Editing a minibinder against a subunit of DNA polymerase V

A lone tryptophan lies among phenylalanines and tyrosines on the strands of this binding site, with charged residues nearby. It belongs to the target, the autoproteolytic subunit of translesion error-prone DNA polymerase V from Allomuricauda, and the sequence used may be one domain of that protein.

Target sequence: MTSLKLLPNINCGFPSPAEDFTELRISLDEHFIRDREATFFVRANGHSMEQDGISDGDLLIVDRSIEPYDGCVAVCYVDSEFTVKRVVKKADKVLLVGNRTIEVEEGSELYVWGIVTYAVKKIS

Starting design, a minibinder of 65 residues: RRRREDIRILEIFEYRSGGRRRYLVPVRVGDRNYLSIVVEADDEREIRANVEDFDPDEDIFTVPA

Every structure and effect described here came from computational prediction, and none was measured in the laboratory. Each mutant was made from the best design so far, called the template, and was compared with it.

The first mutant carried F61I, in a binder loop. F61 rested against target F82 and shared a backbone hydrogen bond with target R43. The predicted effect was negative. I61 only grazed R43, and both it and binder V63 were now out of contact with F82. A shorter, branched side chain probably could not span the distance that the ring had covered.

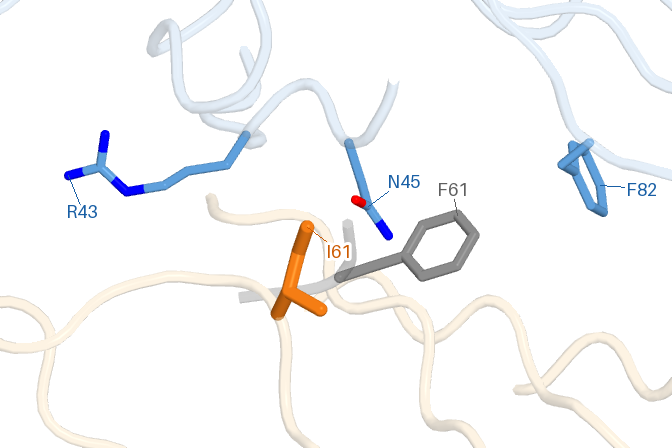
F61I near target R43, N45 and F82, with the old side chain in gray, the new one in orange and target residues in blue. The close-ups each come from a single predicted structure, whose polar contacts are dashed; the description keeps to bonds found in a majority of the models.

Y15L changed a tyrosine on the binder's second strand that lay against target Y77 and F82. Its predicted effect was strongly negative. Leucine still touched both residues, although binder F13 lost contact with F82. So modest a change hardly explains the size of the loss, but a flat ring may fit these two aromatic neighbours better.

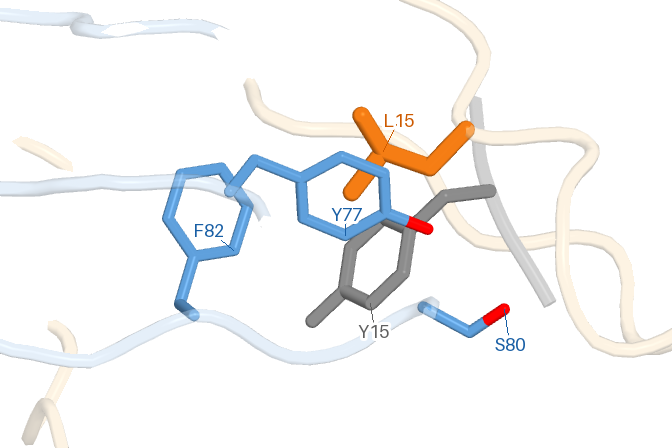
Y15L beside target Y77, S80 and F82.

On the same strand, F13E put glutamate in place of another ring that touched target Y77 and F82. The predicted effect was positive, and this mutant became the template. E13 lay against target Y111 and hydrogen-bonded to it, while the backbone of binder R16 gained a bond to target Y77. A carboxylate is a good partner for a tyrosine hydroxyl, which may have outweighed the lost aromatic contacts.

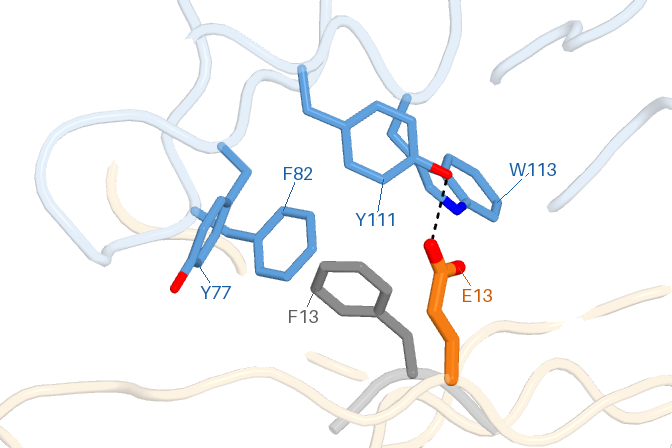
F13E among target Y77, F82, Y111 and W113.

Y34, on the binder's fourth strand, leaned on target F41 before the edit Y34L. Here the predicted effect was large and negative. Leucine touched target E37 and T39 instead, and binder R32 also lost F41. Binder R28 stopped packing against target R36, and the salt bridge to target R64 passed from binder E11 to E13. The tyrosine may have helped seat this whole stretch over F41.

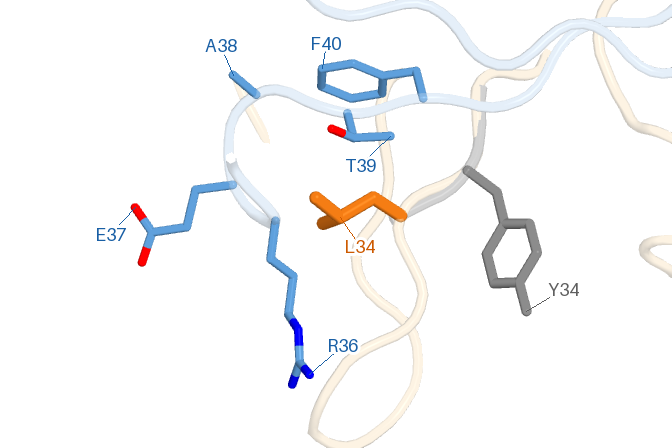
Y34L with target R36, E37, T39 and F40, the old binder overlaid on the new pose.

L24V shortened a third-strand side chain that reached both target F82 and the tryptophan, W113. The result was a strongly negative predicted effect. Valine kept F82 but lost W113, binder E13 left target Y111, and binder E11 lost its salt bridge to target R64. Leucine's extra length seems to be needed to reach both rings.

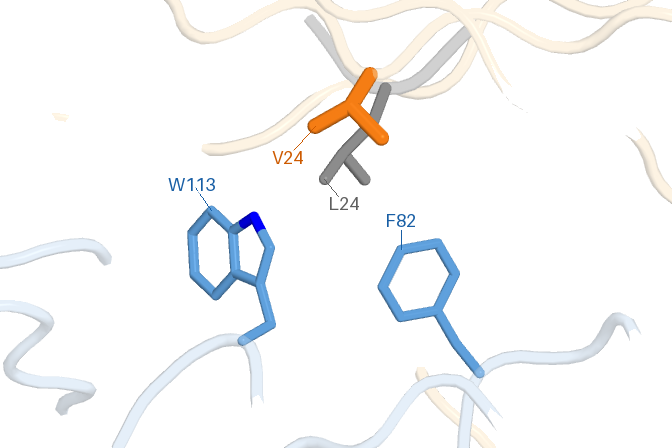
L24V next to target F82 and W113.

T62D introduced an acid on the binder's fifth strand, where threonine touched target N45. With a positive predicted effect, it joined F13E in the template. Aspartate kept the N45 contact and formed a salt bridge with target R43, and binder I60 gained packing against target F41 and R43. The likely benefit was a complementary charge added with little change in size.

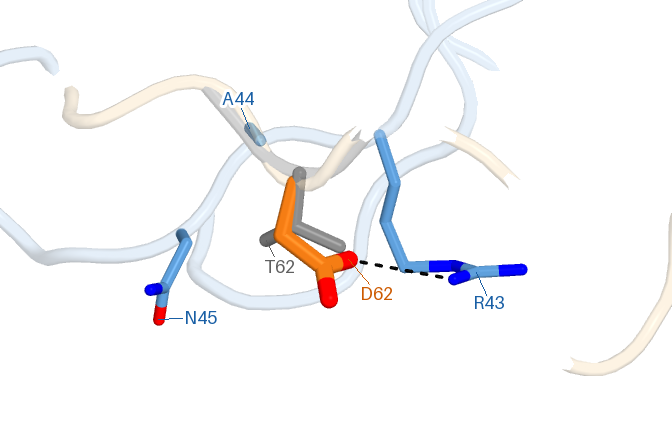
T62D alongside target R43, A44 and N45.

The next mutant combined E11M, E13P and R28K. In this template, loop residue E11 had no steady partner, E13 hydrogen-bonded to target Y111, and third-strand R28 formed a salt bridge with target E37 while lying against the similarly charged R36. The predicted effect was strongly negative. The binder could not be placed reliably, so no new contacts could be read. Proline lacks a backbone amide hydrogen and may have disrupted the second strand, but the three edits cannot be separated.

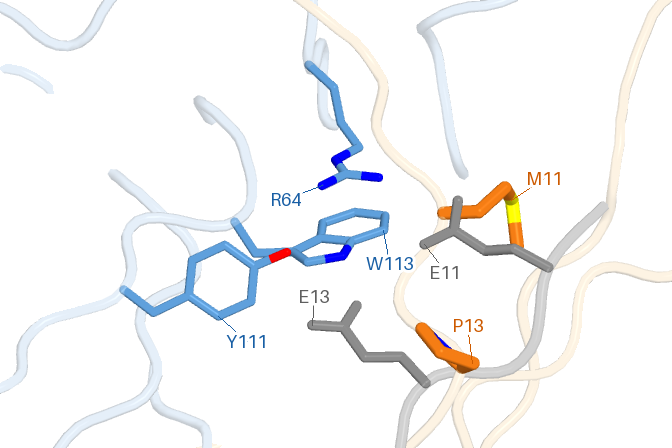
E13P and E11M overlaid on the template's pose, near target R64, Y111 and W113.

N33L, D57Q and I60L were also made together. Fourth-strand N33 hydrogen-bonded to the backbone of target R36, E37 and T39, touched F40 and paired with the backbone of F41. Of the two loop residues, D57 grazed target R43 and I60 rested on F41, V42 and R43. Together the edits had a negative predicted effect. L60 kept the same partners, and Q57 gained a backbone hydrogen bond to R43. L33 touched E37 and F40 and still paired with F41, but the side-chain hydrogen bonds were gone. That is a plausible cause, although binder E13, P26 and R28 lost contacts too.

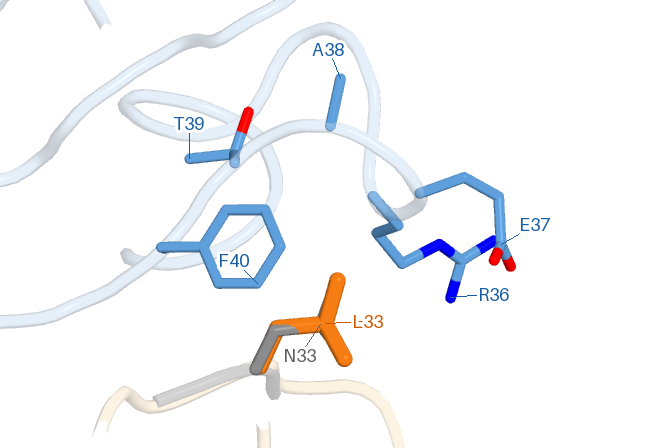
N33L beside the target stretch from R36 to F40.

Another mutant joined P26K, N33A and Y34V. Third-strand P26 sat against target F40, N33 made the hydrogen bonds just described, and Y34 covered target F41. The predicted effect was negative by a wide margin, and no dependable arrangement of the complex emerged. Changing several neighbours of F40 and F41 at once may have removed too much support, though no single edit can be blamed.

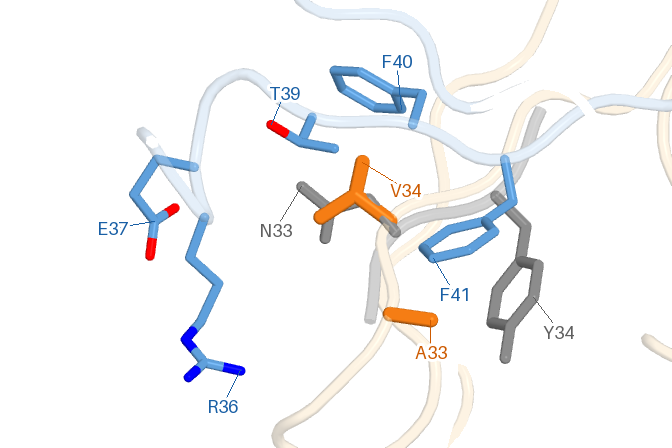
N33A and Y34V overlaid on the template's pose, with target R36, E37, T39, F40 and F41.

R16D reversed the charge of a second-strand residue whose backbone hydrogen-bonded to target Y77. The predicted effect was neutral, and the template stayed as it was. D16 made the same bond, presumably because a backbone contact depends little on the side chain attached.

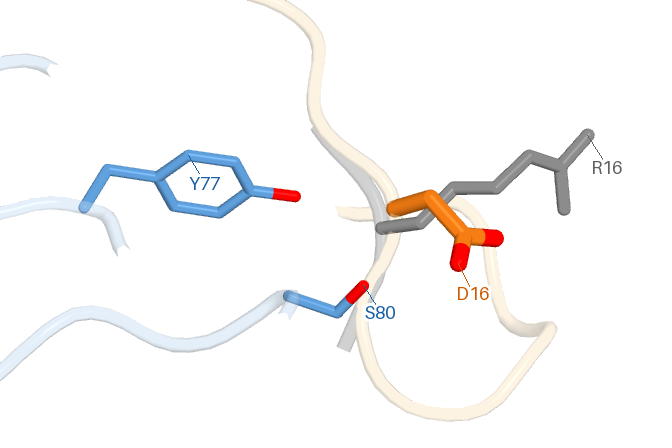
R16D near target Y77 and S80.

A49R lay in the binder's helix, where alanine had no steady contact with the target. It made essentially no predicted difference and was not kept. Arginine found no partner either, as expected for a position away from the interface.

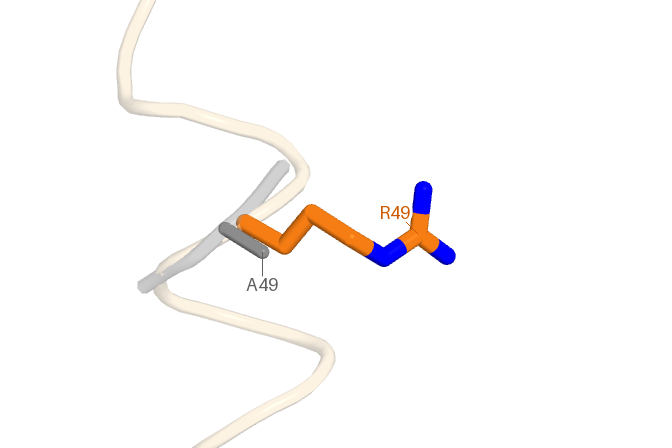
A49R, with no target residue close enough to be drawn.

E13H, L24F and A65R came as a set. E13 bonded to target Y111, and L24 touched target F82 and W113. The terminal A65 nestled against target A44 and V84, with backbone hydrogen bonds to N45, H47 and S48. A large negative predicted effect followed. H13 moved to target F82 and F24 added target V75, but R65 only brushed N45. Binder Y15 and R16 also lost target Y77, and binder S17 lost its bond to target E81. Arginine was perhaps too bulky for the alanine's niche, though the other edits may have contributed.

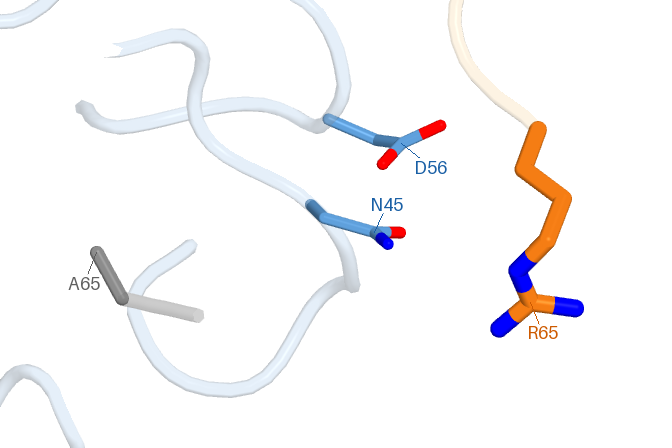
A65R with target N45 and D56, the old binder overlaid on the new pose.

Y15F removed only the hydroxyl from the binder ring that lay against target Y77 and F82. The predicted effect was about neutral, so the template kept tyrosine. F15 held both contacts and added target Y111, while binder N33 lost its bond to the backbone of target E37. Set beside Y15L, this suggests that the ring matters much more than the hydroxyl.

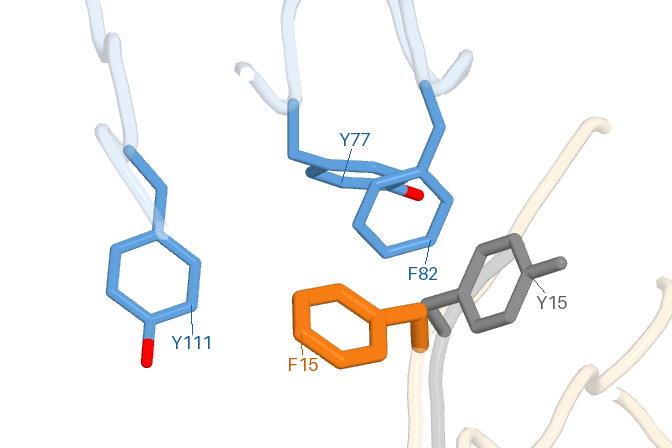
Y15F among target Y77, F82 and Y111.

R16D then returned with G18E and V63I. R16 had its backbone bond to target Y77, and loop residue G18 skimmed target S80 and E81. Fifth-strand V63 sat among target V42, F82, T83 and V84, pairing with the backbone of R43 and N45. The predicted effect was positive, and all three edits entered the template. I63 kept valine's contacts and also reached target V75, whereas D16 only grazed Y77 and S80, and E18 had no steady partner. Binder E13 gained target F82 and W113, and binder F61 shifted from F82 to V42. Fuller packing by isoleucine is a reasonable explanation, since R16D alone was neutral, but V63I was never tested by itself.

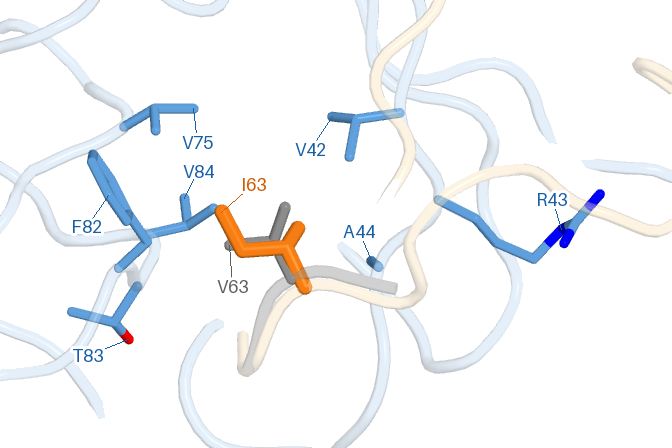
V63I surrounded by target V42, R43, A44, V75, F82, T83 and V84.

P26K, D62E and P64E were tried on this template. P26 touched target F40, and D62 formed the salt bridge with target R43. Fifth-strand P64 lay against target E81, with backbone bonds to T83 and V84. The predicted effect proved strongly negative. E64 gained hydrogen bonds to target S48 and T83 and a salt bridge with K85, but E62 lost the bridge to R43. K26 touched target F40 and W113 while bringing its positive charge close to R64, and binder L10 and E13 lost packing. Repulsion and the broken salt bridge may have outweighed the gains, so new contacts alone are a poor guide to improvement.

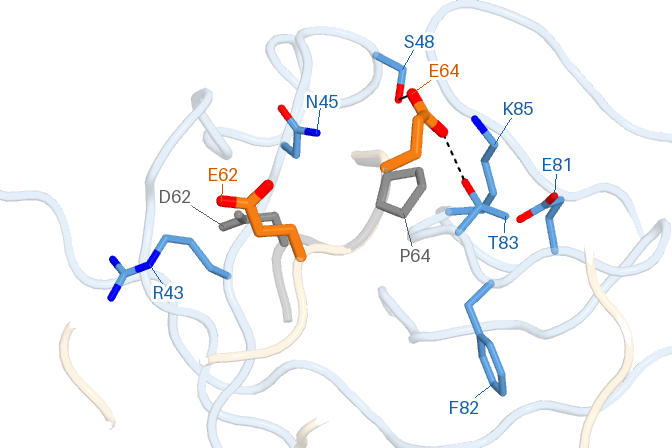
P64E and D62E with target R43, N45, S48, E81, T83 and K85.

Y15F was also combined with D31E and Y34W. Y15 lay against target Y77 and F82, loop residue D31 made a backbone hydrogen bond to target R36, and Y34 rested on target F41. This set had a strongly negative predicted effect, and the binder's position was too uncertain for contacts to be assigned. Because Y15F alone was neutral, suspicion falls on the larger ring at position 34, the longer acid at position 31, or the combination.

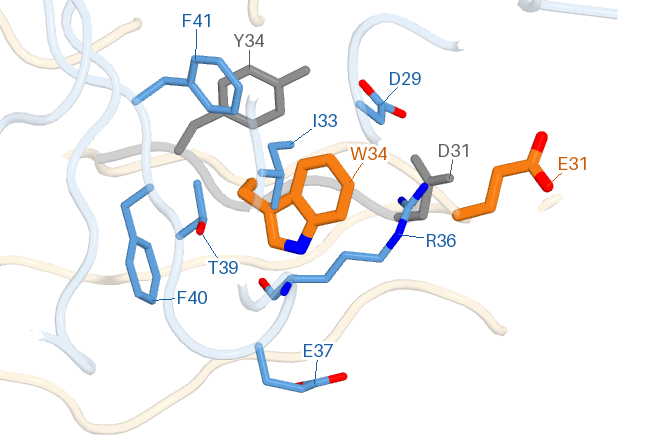
Y34W and D31E near target D29, R36, E37, T39, F40 and F41.

The best design overall carried F13E, R16D, G18E, T62D and V63I. Relative to the starting design, their combined predicted effect was large and positive, and the interface was modelled with confidence.

Final design: RRRREDIRILEIEEYDSEGRRRYLVPVRVGDRNYLSIVVEADDEREIRANVEDFDPDEDIFDIPA

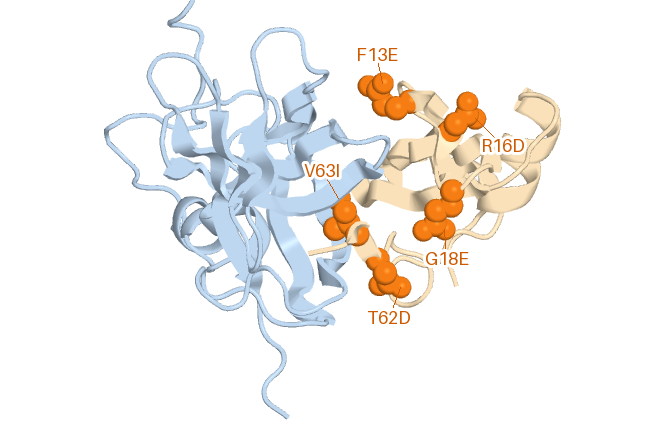
The whole final complex, with the target in pale blue, the binder in pale orange and the side chains that differ from the start as orange spheres.

The predictions favor a binder that covers the target's aromatic residues with side chains of matching shape. That means tyrosine or phenylalanine at binder position 15 against target Y77 and F82, leucine at 24 to reach target W113, tyrosine at 34 over target F41, and phenylalanine at 61. They also favor acids with specific partners: glutamate at 13 for target Y111, and aspartate at 62 for target R43.

With less certainty, because the evidence came from combined edits, they favor asparagine at binder position 33 to bond with the target backbone, isoleucine at 63 to reach target V75, and a small residue at 65. Backbone pairing with target F41, R43 and N45 runs through the modelled interface and appears worth preserving, while binder positions 16 and 49 tolerated changes in charge. The predictions argue against replacing the rings at 15, 34 and 61 with branched aliphatic side chains or shortening 24. More tentatively, they discourage proline at 13, a positive charge at 26 near target R64, tryptophan at 34, a longer acid at 62 and bulk at 65.